# A nanobody against the glycine cleavage system transcriptional repressor

The binder covered a surface of the glycine cleavage system transcriptional repressor made up of several strands, their neighboring loops and an aspartate-rich helix. The structures and all outcomes for binding were computational predictions, not experimental measurements.

Target sequence: MSTPTVREQFLVISALGANPMELTNVLCRASHENRCAVVTSRLTRHGECSALILEISGSWDALARLEGSLPSLAKKHAFTVNVVRSAALENRPQALPYVAYVSSAYRSDIINELCQFFMDHNVELENLTCDTYQAPQTGGTMLNATFTVTLPAGVQISWLRDQFLDFADALNLDALIEPWRPQNPM

Starting nanobody: QVQLVETGGGLVQPGGSLRLSCAASGFISDRHSAGWARQVPGKGLEWVSRIRPDGKLKYQDSVKGRFTISRDNAKSTVYLQMNSLKPEDTAVYYCAKPILEDGKLFKLWGQGTQVTVSS

Predicted structure:
């Protein structure tokens, strides 16, 4: 058995549509019918709209046929679609990701301030979720955010944690950063 | 469900001392920060002190040297020792504890305890 090649080709498809089940069925069927394989998928609902991201593998010809069919499918089924060819990332040494958790009073700049902090430290972002919630005791809207990140080579977690907690103090955030655990969502 | 309950507030003369306690009714991990905030009359909510997840203690400038935060993890209790109290320390004091639940960080608040510093 041969090892995987260093670089494989994929399609990354993003789509917006009103019906999450129809959107998923149409695009995944199109993948199957063109002899492609869905490698990953993520769907989220946002009000009357749903967003779907797909990573799809296949032979060069199969991917080209699938890509060519997308405009007609989008028109027929009334959704918006974009597609990009992508290469697989090069293999890296095995390392567990970290999860940074934040909670604070709502401010519209919290997410971008945190992103800037991570960018300034060459930390790579793998996943982000955020939500708002109410704190009835204080009568305010709160924000939480969960960043799944990867540290750059040669950076000690203890040092980055100290920088992160100092940054959070300056912004009056509650924050912690821990190694990723299997029970965490990715 | 975890609930936080503050005790130890009351009326005290300027220069006096109070010790606030915040007890949790359920399990709270000792790896998270804990802290105190206050609602000063006519002003918004402001933080007072916190214990960071790494154990470092932080204080608002106006209370440094007068207030001491501590915790007893065996009792799931956080304390605020307030010395050399001033009239401007008059506020409702809230205990706060970050809780990690389903991969999200929430800030759990107590109901508050009144501290009044008056002659």
């Amino acid at each position: 058995m041969s090892t995987p090649t260093v670089r494989e080709q994929f399609l990354v498809i993003s789509a917006l549509g009103a019906n999450p089940m129809e959107l998923t069925n149409v695009l995944c069927r199109a993948s199957h019918e063109n002899r492609c394989a869905v490698v990953t998928s993520r769907l989220t609902r946002h009000g009357e709209c749903s967003a779907l991201i797909l990573e799809i593998s296949g032979s060069w010809d199969a991917l080209a046929r699938l890509e060519g069919s997308l405009p007609s499918l989008a028109k027929k089924h009334a959704f918006t679609v974009n597609v990009v060819r992508s290469a697989a990332l090069e293999n890296r040494p095995q390392a567990l990701p970290y999860v940074a958790y934040v909670s604070s009073a709502y401010r519209s700049d919290i997410i971008n301030e945190l992103c800037q902090f991570f960018m300034d430290h060459n930390v790579e972002l793998e996943n982000l979720t955020c939500d708002t919630y109410q704190a009835p005791q204080t009568g305010g809207t709160m924000l939480n955010a969960t960043f799944t990140v990867t540290l750059p080579a040669g950076v000690q977690i203890s040092w980055l944690r100290d920088q992160f907690l100092d940054f959070a103090d300056a912004l009056n955030l509650d924050a912690l950063i821990e190694p990723w655990r299997p029970q965490n969502p990715m | 469900q975890v609930q936080l309950v503050e005790t130890g507030g009351g009326l005290v003369q300027p220069g006096g001392s109070l010790r606030l306690s915040c007890a949790a009714s359920g399990f709270i991990s000792d790896r998270h920060s804990a802290g105190w905030a206050r609602q000063v009359p006519g002003k918004g909510l402001e933080w007072v002190s916190r214990i960071r997840p790494d154990g470092k203690l932080k204080y608002q400038d106006s209370v440094k040297g007068r207030f001491t935060i501590s915790r007893d993890n065996a009792k799931s209790t956080v304390y605020l020792q307030m010395n050399s109290l001033k009239p401007e320390d008059t506020a409702v004091y809230y205990c706060a504890k970050p809780i990690l639940e389903d991969g999200k960080l929430f800030k759990l608040w107590g109901q508050g305890t009144q501290v009044t510093v008056s002659s």

Residues are numbered sequentially along each chain, not by an antibody scheme. Every swap was made in the binder, and each variant was compared with the baseline, the best design up to that point.

## CDR3 on the strands and CDR2 on the helix

G103D replaced a CDR3 glycine whose backbone hydrogen-bonded to target Thr146. The calculation strongly disfavored it. No reliable binding pose emerged, possibly because the loop needed glycine's flexibility or because another carboxylate suited this acidic surface poorly.

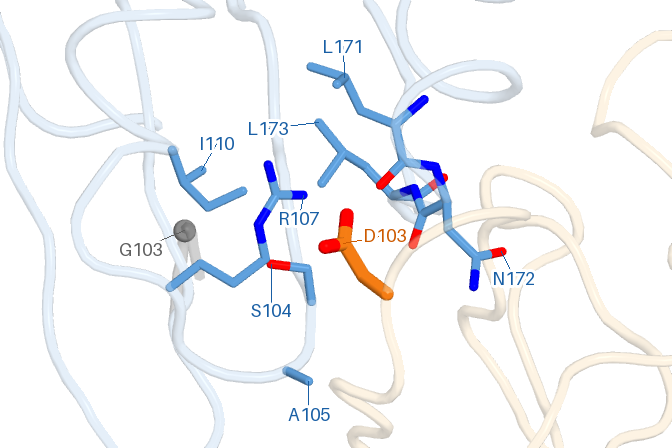
G103D laid onto the earlier pose near target Ser104, Arg107 and Asn172, with the old side chain gray, the new one orange and target residues blue. Throughout, dashed lines are the polar contacts of just the one model drawn; some don't hold up in repeat predictions, and the text doesn't count them.

K58S+K107E removed two salt bridges: CDR2 Lys58 had paired with target Asp169, and CDR3 Lys107 with target Asp174. Lys107 had also touched target Met142 and made a backbone hydrogen bond to Tyr133. The modelled interaction became much weaker. This variant could not be placed with confidence either, and repulsion between the new glutamate and Asp174 was a plausible cause.

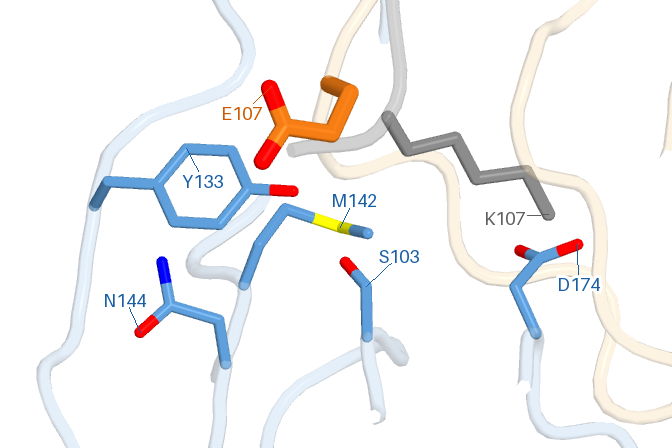
K107E laid onto the earlier pose, with target Tyr133, Met142 and Asp174.

K58S+K107S turned the same two lysines into serines. It was favored by the calculation and became the baseline. Ser58 hydrogen-bonded to target Asp169, while Ser107 bonded to target Ser103 and Asp174 and kept the backbone link. Binder Arg50 gained a salt bridge to Asp174. Only position 107 differed from the preceding variant, suggesting that a small, neutral hydroxyl suited this site far better than an acid.

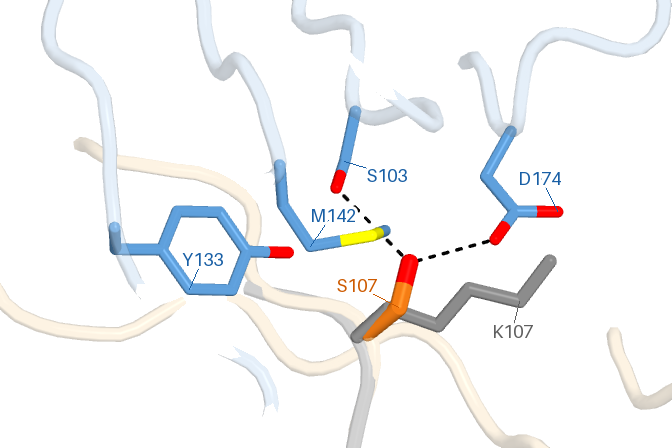
K107S among target Ser103, Tyr133, Met142 and Asp174.

L105M changed a CDR3 leucine that lay against target Tyr101, Val102, Ser103 and Asp174, with a backbone hydrogen bond to Asn144. The modelled interaction strengthened, and the swap was kept. Methionine touched the same residues, while a hydrogen bond to Asp174 was gained by binder Ser33 and lost by Ser107. The contacts did not clearly explain the gain, though an unbranched chain may have fitted the strands more easily.

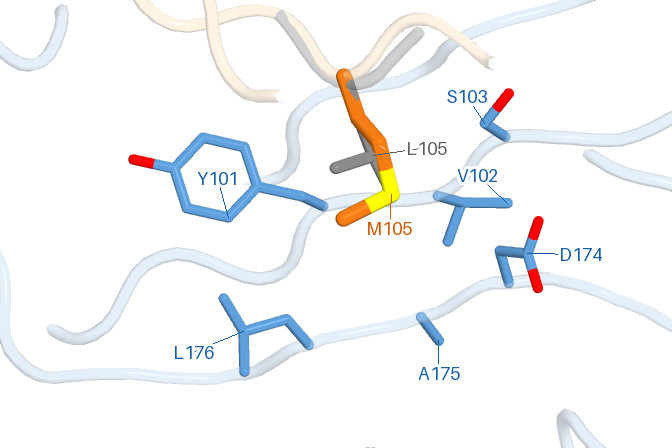
L105M against target Tyr101, Val102, Ser103 and Asp174.

## Around target Asp174 and Tyr133

R50N+P98N altered CDR2 Arg50, which formed salt bridges with target Asp169 and Asp174, and CDR3 Pro98, which rested on Asp174. The pair was heavily disfavored by the calculation. Asn98 hydrogen-bonded to Asp174, but Asn50 scarcely reached it. Losing the positive charge between two aspartates probably mattered, although the swaps were not separated.

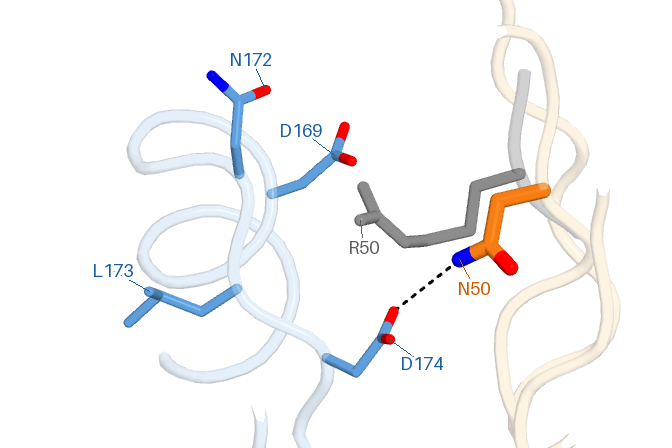
R50N near target Asp169, Asn172 and Asp174.

H32L+F106Y exchanged CDR1 His32, which only grazed target Leu176, and CDR3 Phe106, which lay on target Tyr133. The calculation favored this variant, making it the baseline. Leu32 packed against Leu176, Tyr106 retained the aromatic contact, and binder Met105 now also reached target Ala175. Better nonpolar packing was a likely reason, but neither swap could be credited alone.

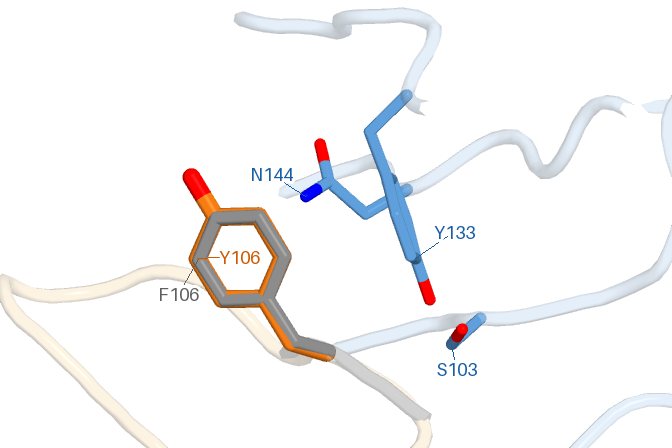
F106Y beside target Ser103, Tyr133 and Asn144.

M105L+S107A restored leucine at the Met105 packing site and removed the hydroxyl that bonded to target Ser103. A much weaker modelled interaction resulted. Leu105 lacked the contacts with target Ala175 and Asn144, and Ala107 kept only its backbone bond to Tyr133. Losses in both packing and hydrogen bonding may have loosened CDR3.

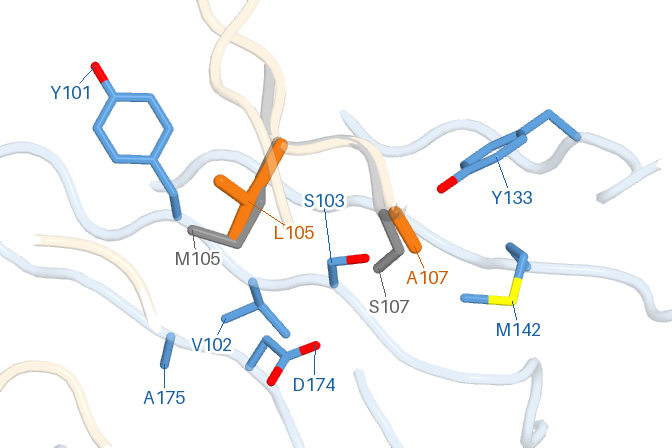
M105L+S107A with target Tyr101, Ser103, Tyr133 and Ala175.

## The CDR2 arginines and the acidic helix

R52W+S107F replaced Arg52, which lay on target Leu165 and formed salt bridges with Asp166 and Asp169, along with the serine bonded to target Ser103. The calculation disfavored it by a wide margin. Trp52 still touched the helix, and Phe107 contacted target Ser103, Met142 and Asp174. Aromatic packing apparently could not make up for the lost salt bridges and side-chain hydrogen bond.

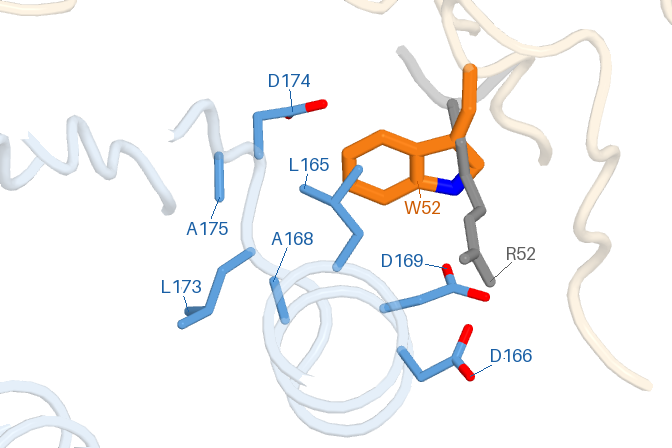
R52W beside target Leu165, Asp166 and Asp169.

R50L changed only the arginine that bridged target Asp169 and Asp174. The modelled interaction weakened sharply. Leucine made only marginal contact with either aspartate, and binder Pro53 and Asp54 lost their packing on target Leu165. This single swap suggested that Arg50's charge and reach helped hold CDR2 against the helix.

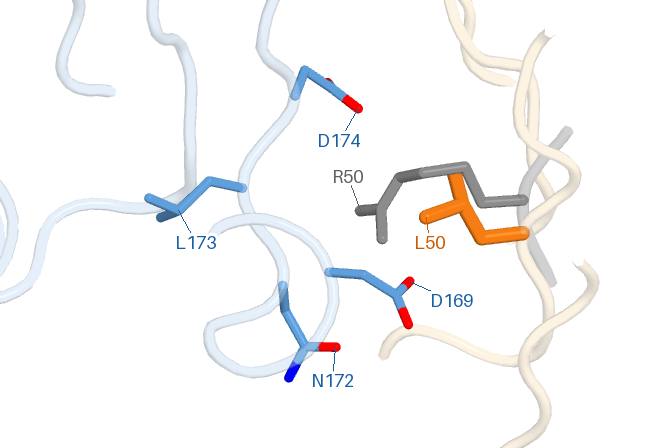
R50L near target Asp169, Leu173 and Asp174.

R50H+P53L replaced that same bridging arginine together with Pro53, which sat against target Leu165 and Leu176. The calculation strongly disfavored the combination. Neither new residue kept a stable target contact. Histidine, being shorter and mostly uncharged, was probably a poor substitute for arginine, and the proline swap may have added to the cost.

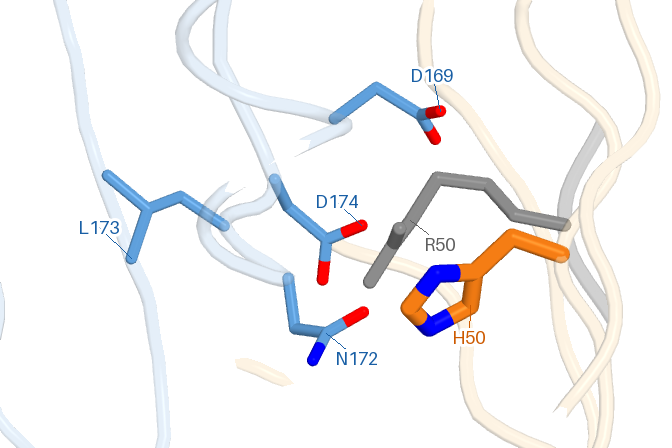
R50H with target Asp169, Asn172 and Asp174.

## The strand face and its borders

K104Q+M105W changed the CDR3 lysine paired with target Asp131 and the methionine packed across the strands. Predicted binding was far weaker. Gln104 made no lasting contact. Trp105 added hydrogen bonds to target Val102 and Ser103, yet binder Pro98, Gly103 and Tyr106 lost their contacts. The bulky ring may have displaced the loop, compounding the missing salt bridge.

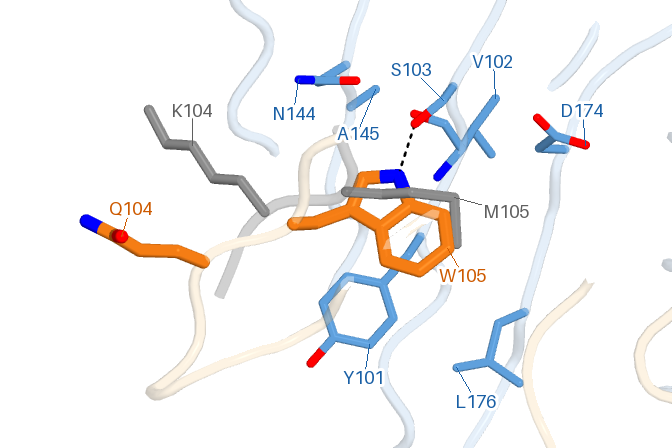
K104Q+M105W with target Tyr101, Val102, Ser103 and Asn144.

S33T+R52L altered the CDR1 serine hydrogen-bonded to target Asp174 and the arginine paired with target Asp166 and Asp169. The variant was disfavored by the calculation. Thr33 only brushed Asp174 and Ala175, and Leu52 merely rested against Asp169. New contacts elsewhere, including a salt bridge from binder Lys56 to Asp166, may have partly offset the lost polar bonds.

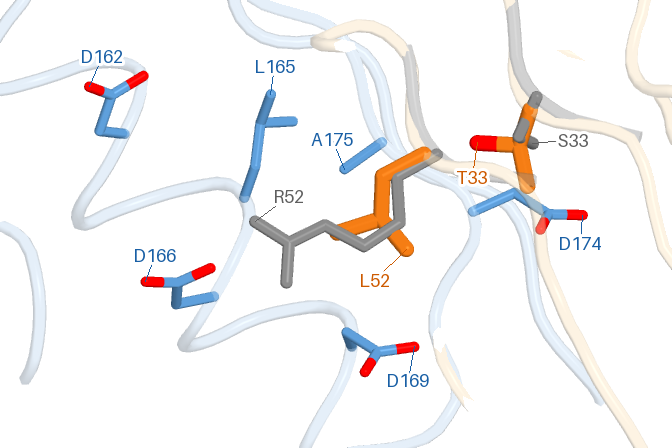
S33T+R52L near target Asp166, Asp169 and Asp174.

M105L alone reverted the methionine whose contacts extended from target Tyr101 to Ala175. The modelled interaction got weaker. Leucine kept every contact except Ala175, consistent with methionine fitting this patch better. The drop was smaller than for M105L+S107A, implying that the binder's Ser107 hydroxyl made its own contribution.

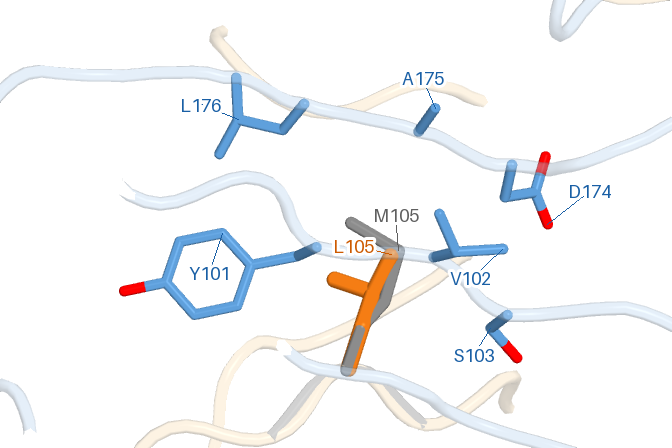
M105L against target Tyr101, Ser103, Asp174 and Ala175.

P98N+G103V replaced the proline resting on target Asp174 and the glycine bonded to target Thr146. The calculation heavily disfavored it. With no dependable pose, new contacts could not be assigned. Proline and glycine both shape backbone geometry, so CDR3 may have lost the conformation that matched the strands.

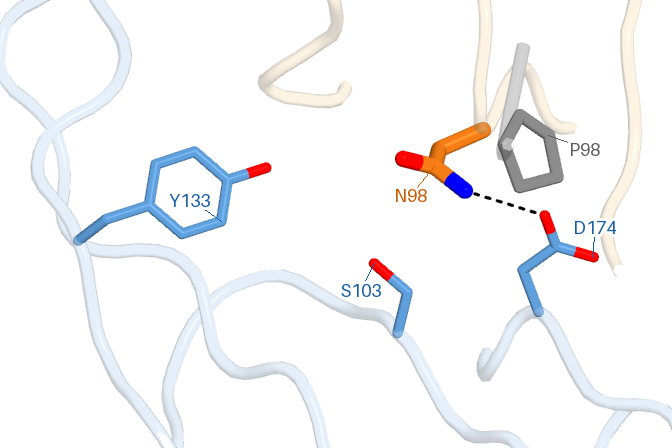
P98N near target Ser103, Tyr133 and Asp174.

I28T+S107P changed CDR1 Ile28, which had no consistent target contact, and Ser107, which bonded to target Ser103 and Tyr133. The modelled interaction was greatly weakened. Thr28 likewise made no stable contact, while Pro107 touched only target Met142. Proline has neither a hydroxyl nor a backbone NH, which could explain the loss of both hydrogen bonds, though its effect was not isolated.

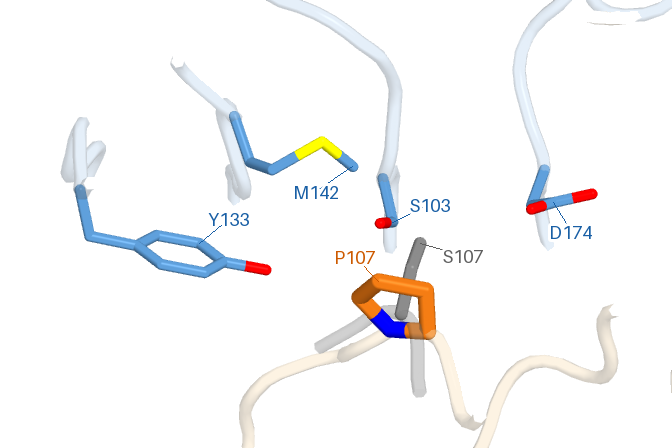
S107P among target Ser103, Tyr133, Met142 and Asp174.

## The interface as a whole

The best design carried H32L+K58S+L105M+F106Y+K107S. The calculation strongly favored it over the starting nanobody and predicted its interface with confidence.

Final sequence: QVQLVETGGGLVQPGGSLRLSCAASGFISDRLSAGWARQVPGKGLEWVSRIRPDGKLSYQDSVKGRFTISRDNAKSTVYLQMNSLKPEDTAVYYCAKPILEDGKMYSLWGQGTQVTVSS

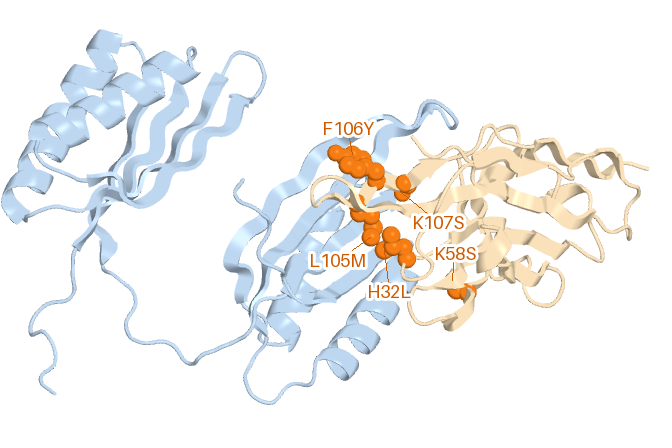
The final complex, with the target pale blue, the binder pale orange and side chains that differ from the start as orange spheres.

On the acidic side of the site, the predictions favored long, positive side chains at binder positions 50 and 52, facing target Asp166, Asp169 and Asp174. The evidence was clearest for Arg50. Positive charge was not needed everywhere, since serines at 58 and 107 were together preferred to lysines.

On the strands, the predictions favored flexible, nonpolar methionine at binder position 105 and a small hydroxyl-bearing residue at 107. Binder Leu32 and Tyr106 were favored as a pair, against target Leu176 and Tyr133. The best design also retained Gly103, along with Ser33, Pro53, Pro98 and Lys104, although those four were changed only in combinations.

The calculation argued against shortening and neutralizing the two arginines, and against placing acids at 103 or 107. It also disfavored combinations that put tryptophan at 105, or alanine, phenylalanine or proline at 107.